The target is the F0F1-type ATP synthase epsilon subunit from Candidatus Carsonella.

Target sequence (residues named without a prefix): MNVFIISEYNEVFYSDINLVRLFFNKNSFSVMNNHVPTIGRISVISFKKKDKIYLYCLKNAHFIQKKNFLNIICDNYELL

Starting antibody Fv (heavy chain H:, light chain L:, each numbered sequentially): VH: EVQLLESGGGLVQPGGSLRLSCAASGFTFNDYDMNWVRQAPGKGLEWVSSIIRKVGITYYADSLKGRFTISRDNSKNTLYLQMNSLRAEDTAVYYCARRLQLRIDIWGQGTLVTVSS VL: QSVLTQPPSASGTPGQRVTISCTGTSSDGGDPDDASWYQQLPGTAPKLLIYGATKRASGVPNRFSGSKSGTSASLAISGLRSEDFADYYCGTHDFARNTFVFGGGTRLEIK

Structure prediction before any mutation:
Amino acid sequence: MNVFIISEYNEVFYSDINLVRLFFNKNSFSVMNNHVPTIGRISVISFKKKDKIYLYCLKNAHFIQKKNFLNIICDNYELL
Amino acid sequence: EVQLLESGGGLVQPGGSLRLSCAASGFTFNDYDMNWVRQAPGKGLEWVSSIIRKVGITYYADSLKGRFTISRDNSKNTLYLQMNSLRAEDTAVYYCARRLQLRIDIWGQGTLVTVSS
Amino acid sequence: QSVLTQPPSASGTPGQRVTISCTGTSSDGGDPDDASWYQQLPGTAPKLLIYGATKRASGVPNRFSGSKSGTSASLAISGLRSEDFADYYCGTHDFARNTFVFGGGTRLEIK
């Protein structure tokens, strides 16, 4: 799956992601390729690429998941 | 130089409670995920819990069934494990452990918890 | 959840080479590419030896090496010494569950 995070000032893209965990208000769920199309609020995202875990804190973020794309629109993001 | 020092172990009766502490030094505590790992006498290593850096998200082994709570105080560089409803099978040495990405890179000396009538 | 299988014991003679296997069953996150190895000397805390399947932790002698093949990771110890008597654990992160999993451990005896 492909993960795209965009804010007013910055953007970042990751390809070949197998599983993404999404967190909002201490609730979480996972998204994989061909997940049912979903839209929602999000505050933290985590995923693994190769030998590294990526953990992002997101401000006022929404995600749109469809097919093999996960698109995140936010005010700001920070890699932790 | 990097050190993790556990304390708070001891003898406790079944159904009792105990709080473990781990004092961290020599590194920027808030930049690391922290873990508890336990080892029953004569047995292997069992991961207990993790707490994620900065955002404080927590994870637990399924075997704990909500009896344990991991927490951290970043202003005191201290990791905690609150253990409630203790059982004989919780008897173990409890290790404080620092997580770096996909590995556990620093371990404390451990503190013994004995749950016995 | 991921399960890591190790032989319960291994043995070798001083100066020889021994290999300890770690075989994972993973539905969603356990990957031999992410294996880490830990040494626990008698009466002591564990110590990181290998991470990322093949990379040595700082201060670990070159005679300790890691490898991977298919669903398995391996720890090799060459030039065996009496101080290598210890329990050895593999470990991996289960990303789907955000848990960490250890193998059952392998006790290495030096004869």
């Amino acid at each position: 799956m492909n993960v795209f995070i965009i804010s007013e000032y910055n953007e970042v893209f990751y390809s070949d992601i197998n599983l993404v965990r999404l967190f909002f208000n201490k609730n979480s769920f996972s998204v994989m390729n061909n997940h049912v199309p979903t839209i929602g609020r999000i505050s933290v995202i985590s995923f693994k690429k190769k030998d590294k875990i990526y953990l992002y804190c997101l401000k006022n973020a929404h995600f749109i998941q469809k097919k093999n794309f996960l698109n995140i629109i936010c005010d700001n993001y920070e890699l932790l | 130089e990097v050190q993790l020092l556990e304390s708070g172990g001891g003898l406790v009766q079944p159904g009792g409670s105990l709080r473990l502490s781990c004092a961290a030094s020599g590194f920027t505590f808030n930049d690391y995920d922290m873990n508890w790992v336990r080892q029953a006498p004569g047995k292997g290593l069992e991961w207990v819990s993790s707490i994620i850096r900065k955002v404080g998200i927590t994870y637990y082994a399924d075997s704990l069934k909500g009896r344990f709570t991991i927490s951290r105080d970043n202003s005191k560089n201290t990791l905690y494990l609150q253990m409630n409803s203790l059982r004989a099978e919780d008897t173990a040495v409890y290790y404080c452990a620092r997580r770096l990405q996909l590995r556990i890179d620093i371990w404390g000396q451990g503190t013994l918890v004995t749950v016995s009538s | 959840q991921s399960v890591l299988t190790q032989p319960p014991s291994a043995s070798g003679t001083p100066g020889q080479r021994v290999t300890i296997s770690c075989t994972g069953t993973s539905s969603d996150g356990g990957d031999p590419d992410d294996a880490s190895w830990y040494q626990q000397l008698p009466g002591t805390a564990p110590k990181l030896l290998i991470y990322g399947a093949t990379k040595r932790a700082s201060g670990v002698p070159n005679r300790f090496s890691g490898s991977k093949s298919g669903t398995s990771a391996s720890l090799a110890i060459s030039g065996l010494r009496s101080e290598d008597f210890a329990d050895y654990y593999c470990g991996t992160h289960d990303f789907a569950r955000n848990t960490f999993v250890f193998g059952g451990g392998t006790r290495l005896e030096i004869k």

All structures and binding outcomes here are computed, not measured.

## Mutant 1

How should L:T54D rank against the starting design, our first incumbent?

Result: About level in predicted binding, so it is not kept. Neither side chain steadily touches the target from this CDR-L2 position, though L:Phe95 loses its contact with Ile53.

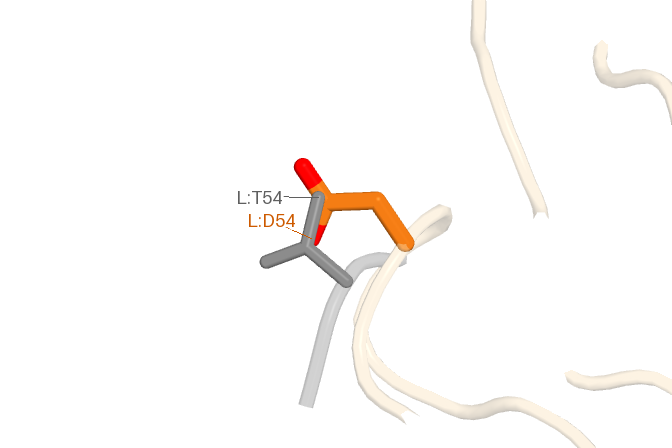
L:T54D, old side chain gray and new orange, with no target residue (blue in other close-ups) near enough to draw. Here and below, any dashes link polar atoms that lie close in one sampled model; only those that persist from model to model count as bonds in the text.

## Mutant 2

Should H:I57W be avoided?

Result: Yes, predicted binding drops sharply. H:Ile57 in CDR-H2 rests against Phe23 and Val44, whereas the mutant cannot be placed reliably. Tryptophan may be too bulky for this hydrophobic patch.

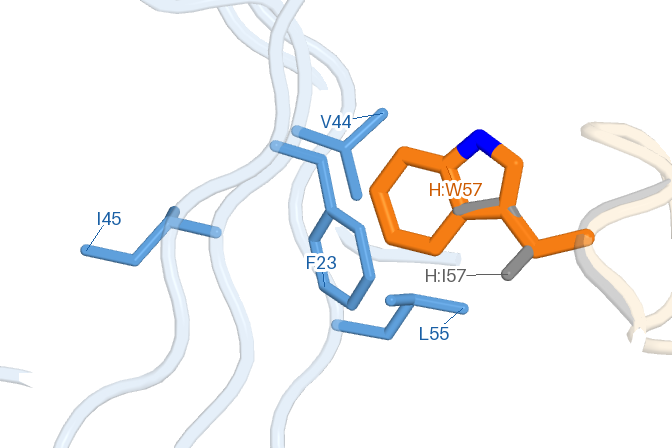
H:I57W laid onto the incumbent's pose, near Phe23, Val44 and Leu55.

## Mutant 3

Does H:L102I/L:G29D/L:F95V improve affinity?

Result: No, predicted affinity falls steeply, and no dependable pose emerges. In the incumbent, H:Leu102 in CDR-H3 touches Asp51 and Ile53, while L:Phe95 in CDR-L3 covers Leu19, Arg21, Ser46, Phe47, Lys48 and Ile53. L:Gly29 has no steady contact. Beta-branched replacements may fit the two packing sites poorly, but no mutation is isolated.

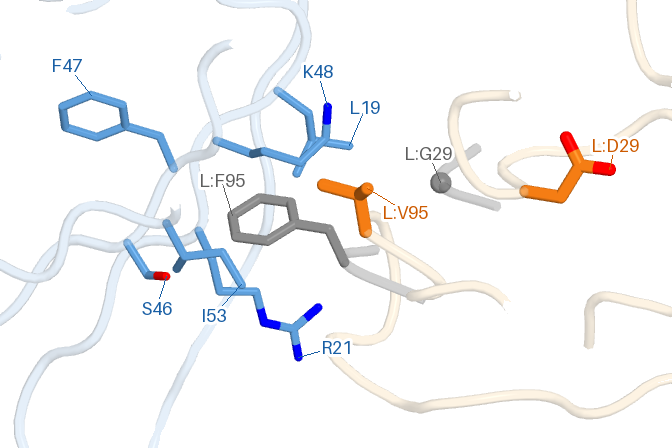
L:F95V/L:G29D with Leu19, Arg21, Phe47 and Ile53.

## Mutant 4

Is L:N98D a stronger binder?

Result: Yes, it is predicted to be much stronger and becomes the incumbent. L:Asn98 in CDR-L3 only grazes Arg21 and Phe23. The aspartate makes no steady contact, and H:Tyr59 stops packing against Phe23, so contacts do not explain the gain. Attraction to the positive Arg21 is one possibility.

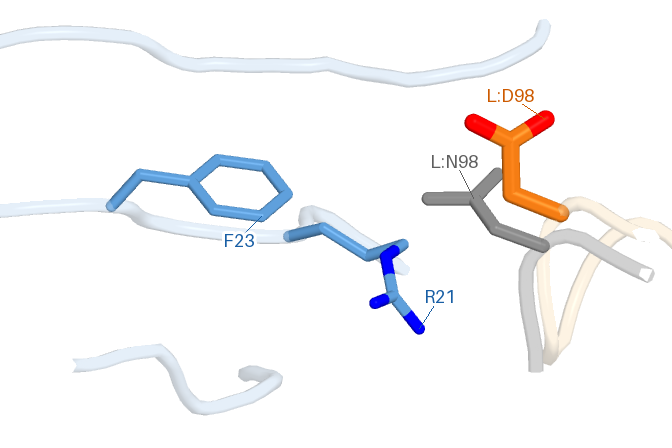
L:N98D beside Arg21 and Phe23.

## Mutant 5

If we make H:L100D/L:P32I/L:H93L, do we lose affinity?

Result: No, predicted affinity rises, and all three mutations carry forward. H:100 in CDR-H3 and L:32 in CDR-L1 have no steady contact before or after, and L:Leu93 merely brushes Ile53, where histidine packed. These contacts leave the improvement unexplained.

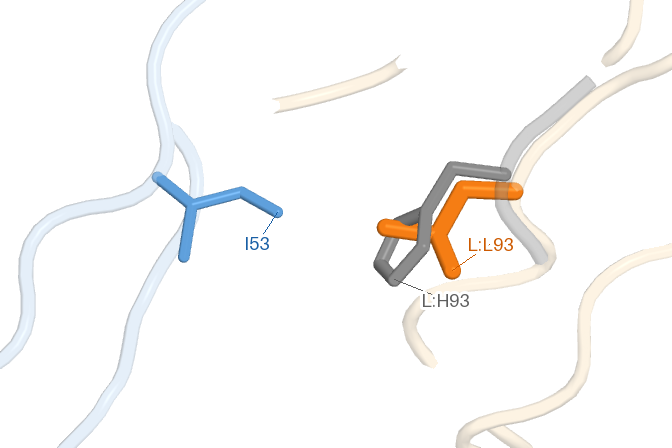
L:H93L beside Ile53.

## Mutant 6

How should L:F95W rank against the incumbent?

Result: Below it in predicted binding. Tryptophan keeps the phenylalanine's contacts except the one with Arg21, suggesting that the larger ring sits less comfortably here.

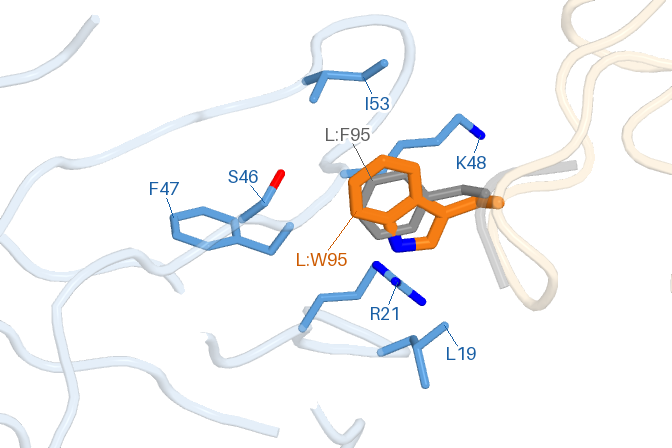
L:F95W with Leu19, Arg21, Lys48 and Ile53.

## Mutant 7

Should H:R53V/H:I57M/L:D98V be avoided?

Result: Yes, modelled binding drops greatly, with no trustworthy pose. In the incumbent, H:Arg53 in CDR-H2 lies against Leu55 and hydrogen-bonds to the Leu80 backbone, H:Ile57 meets Phe23 and Val44, and L:Asp98 now forms a salt bridge with Arg21. Valine side chains can supply neither polar interaction, which may contribute to the loss.

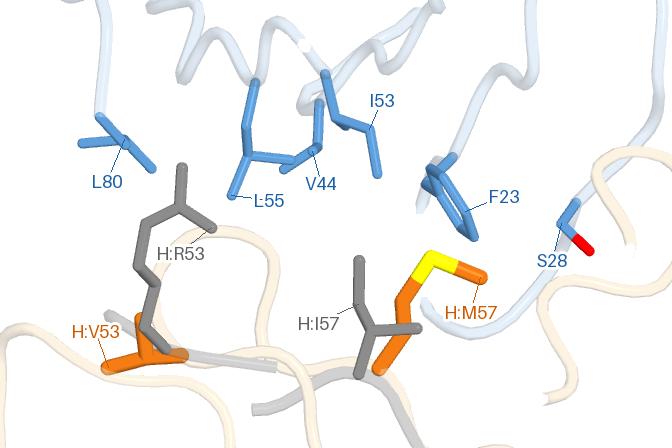
H:I57M/H:R53V laid onto the incumbent's pose, near Phe23, Val44, Leu55 and Leu80.

## Mutant 8

Can you tell whether H:L102F improves affinity?

Result: No improvement is predicted: affinity holds about steady and the incumbent stays. Phenylalanine retains the leucine's contacts with Lys48, Asp51 and Ile53 and adds Lys52. There seems to be room for a ring, without a clear reward.

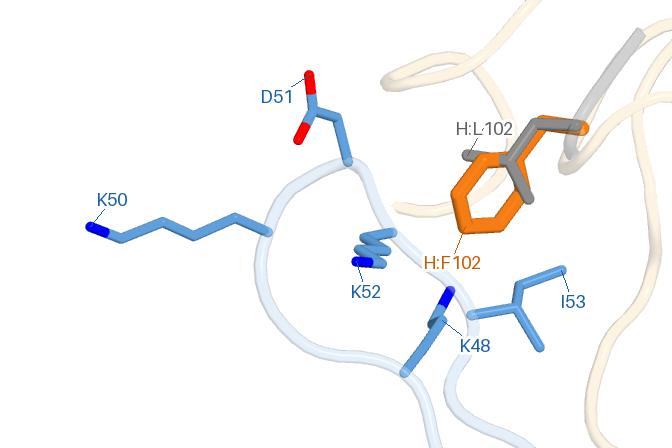
H:L102F with Lys48, Asp51, Lys52 and Ile53.

## Mutant 9

Is H:Y59R/L:F95Y/L:D98H a stronger binder?

Result: No, it is predicted to be far weaker, and its placement is uncertain. H:Tyr59 in CDR-H2 skims Arg21 and Phe23. Putting arginine there while removing L:Asp98 could turn attraction to Arg21 into repulsion. The hydroxyl added to the broadly packed L:Phe95 ring may also cost something.

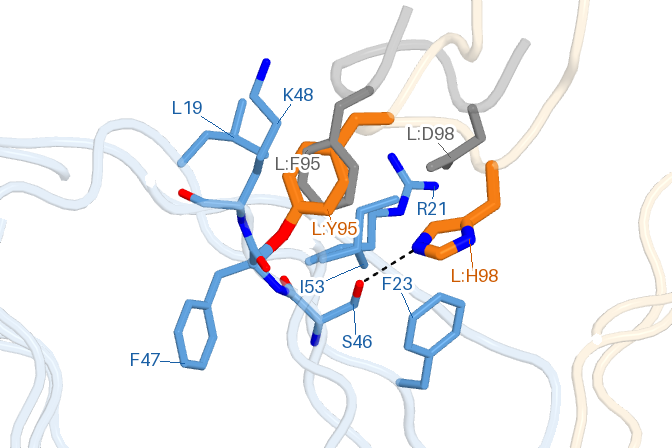
L:F95Y/L:D98H with Leu19, Arg21, Phe23 and Lys48.

## Mutant 10

If we make H:R53Y/H:K54R/L:L93F, do we lose affinity?

Result: Yes, computed affinity falls. H:Tyr53 touches Leu55 and Leu80 but lacks the arginine's hydrogen bond to the Leu80 backbone. H:Arg54 meets Leu80 as lysine did, and L:Phe93 restores packing against Ile53. The missing bond is a plausible cause, though it is not tested alone.

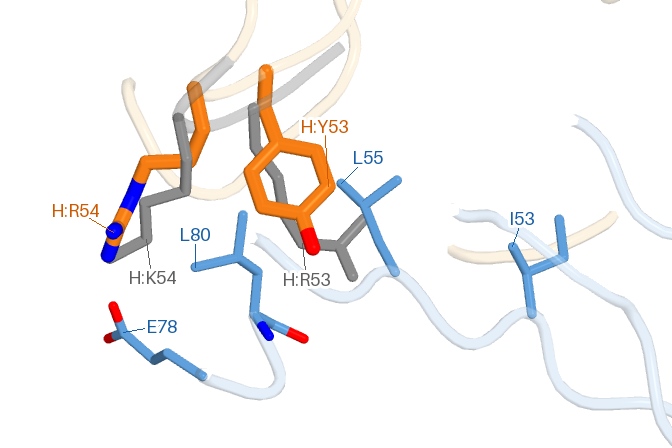
H:R53Y/H:K54R with Leu55, Glu78 and Leu80.

## Mutant 11

How should H:F29V/H:L102F/L:F95L rank against the incumbent?

Result: Above it in predicted binding, making this the new incumbent. H:29 in CDR-H1 has no steady contact either way, and H:Phe102 again adds Lys52. L:Leu95 keeps only Lys48, while the backbone of neighbouring L:Ala96 gains a hydrogen bond to Ser30. The smaller side chain may let CDR-L3 settle differently. Since H:L102F alone is neutral, the gain probably involves the other mutations or the combination.

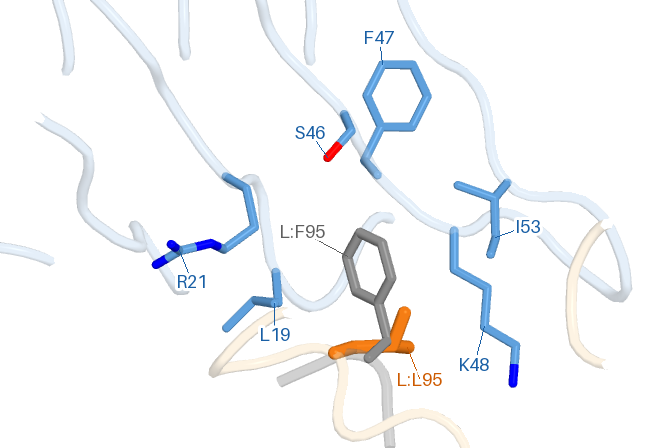
L:F95L with Leu19, Arg21, Lys48 and Ile53.

## Mutant 12

Should H:F102A/L:L95I/L:D98T be avoided?

Result: Yes, predicted binding is much poorer, and no reliable pose is found. Alanine removes the ring lying against Lys48, Asp51, Lys52 and Ile53, isoleucine reshapes the side chain touching Lys48, and threonine removes the charge paired with Arg21. Any of these could contribute.

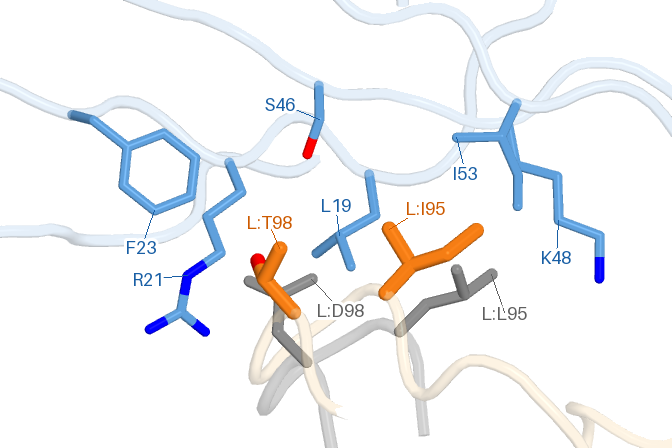
L:L95I/L:D98T with Arg21, Phe23 and Lys48.

## Mutant 13

Would you expect H:Q101M to improve affinity?

Result: No, predicted affinity drops sharply. Methionine in this CDR-H3 position still packs against Lys52 and Ile53 but loses the glutamine's hydrogen bond to the Ile53 backbone. H:Arg53 also loses its bond to Leu80. Because the side chains are similar in size, this single mutation suggests that the amide anchors the interface.

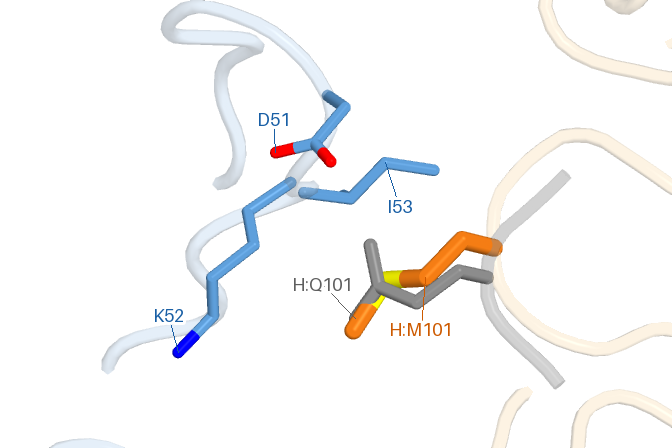
H:Q101M with Asp51, Lys52 and Ile53.

## Mutant 14

Is H:R99I/H:F102T/L:D98P a stronger binder?

Result: No, it is modelled as weaker. H:Ile99 loses the arginine's faint contact with Ile53, H:Thr102 trades Ile53 packing for a hydrogen bond to the Asp51 backbone, and L:Pro98 touches Arg21 without a salt bridge. Packing appears elsewhere at Leu55, Lys50 and Lys48, but H:Val55 leaves Val44, H:Gln101 stops packing against Ile53, and L:Ala96 loses its Ser30 bond. The losses apparently outweigh the gains.

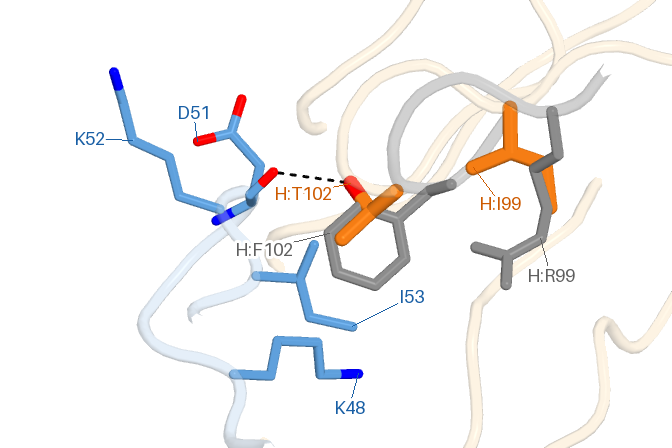
H:F102T/H:R99I with Lys48, Asp51, Lys52 and Ile53.

## Mutant 15

If we make H:F102L/L:L95F/L:D98N, do we lose affinity?

Result: Yes, predicted affinity falls with these starting residues restored. H:Leu102 gives up Lys52, L:Phe95 regains broad packing, and L:Asn98 touches Arg21 without pairing charges. H:Tyr59 gains a hydrogen bond to Arg21, but H:Ile57 leaves Val44 and L:Ala96 loses its Ser30 bond. Wider coverage from L:95 seems not to compensate.

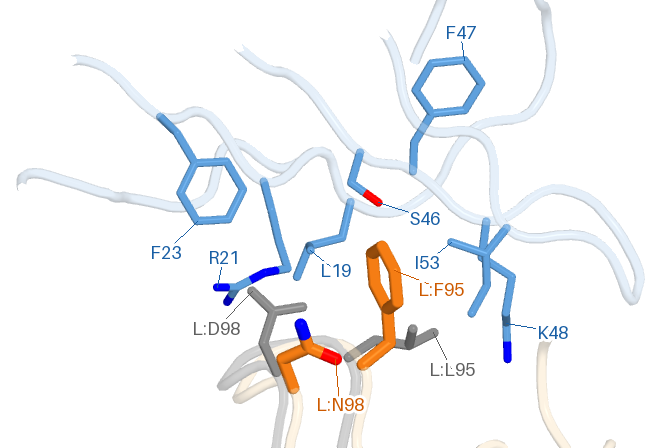
L:L95F/L:D98N with Leu19, Arg21, Phe23 and Ile53.

## Mutant 16

How should H:R53T/L:D33E/L:D34F rank against the incumbent?

Result: Far below it in predicted binding, with no convincing pose. In the incumbent's CDR-L1, L:Asp33 grazes Lys48 and L:Asp34 forms a salt bridge with it. Phenylalanine cannot keep that bridge, and threonine is probably too short to reach Leu80 as H:Arg53 does. Their individual effects remain unknown.

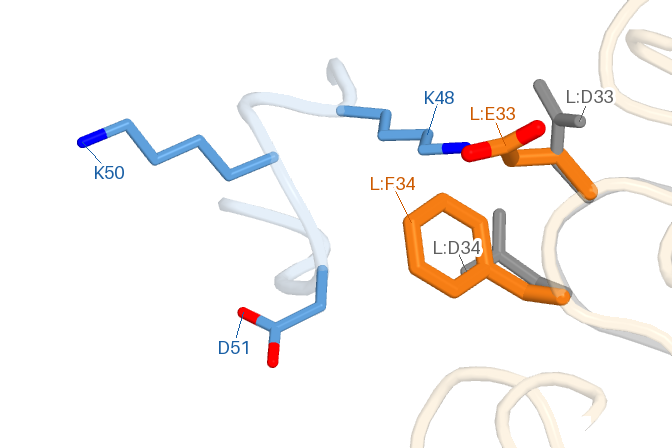
L:D34F/L:D33E laid onto the incumbent's pose, near Lys48, Lys50 and Asp51.

## What the predictions favor

The best design is mutant 11, predicted to bind far better than the start, with a confidently modelled interface. It carries H:F29V/H:L100D/H:L102F and L:P32I/L:H93L/L:F95L/L:N98D.

Final sequence: VH: EVQLLESGGGLVQPGGSLRLSCAASGFTVNDYDMNWVRQAPGKGLEWVSSIIRKVGITYYADSLKGRFTISRDNSKNTLYLQMNSLRAEDTAVYYCARRDQFRIDIWGQGTLVTVSS VL: QSVLTQPPSASGTPGQRVTISCTGTSSDGGDIDDASWYQQLPGTAPKLLIYGATKRASGVPNRFSGSKSGTSASLAISGLRSEDFADYYCGTLDLARDTFVFGGGTRLEIK

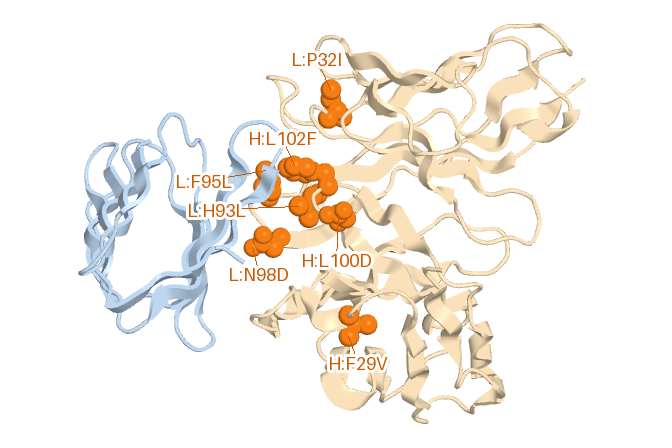
The final complex, with the target pale blue, the binder pale orange and the mutated side chains as orange spheres.

Single mutations give the firmest guidance. The predictions favor aspartate at L:98 near Arg21, glutamine at H:101 to hydrogen-bond with the Ile53 backbone, and a compact hydrophobic residue such as isoleucine at H:57 against Phe23 and Val44.

Combined mutations suggest keeping H:Arg53 for the Leu80 backbone and L:Asp34 for Lys48. L:Lys55 pairs with Asp51 but is never varied. H:102 accepts leucine or phenylalanine, and the best design combines leucine at L:95 with backbone hydrogen bonds from L:Ala96 to Arg21 and Ser30.

The predictions argue against tryptophan at H:57 or L:95, methionine at H:101 and, more tentatively, positive charge near Arg21 or trading a salt bridge or backbone hydrogen bond for extra packing.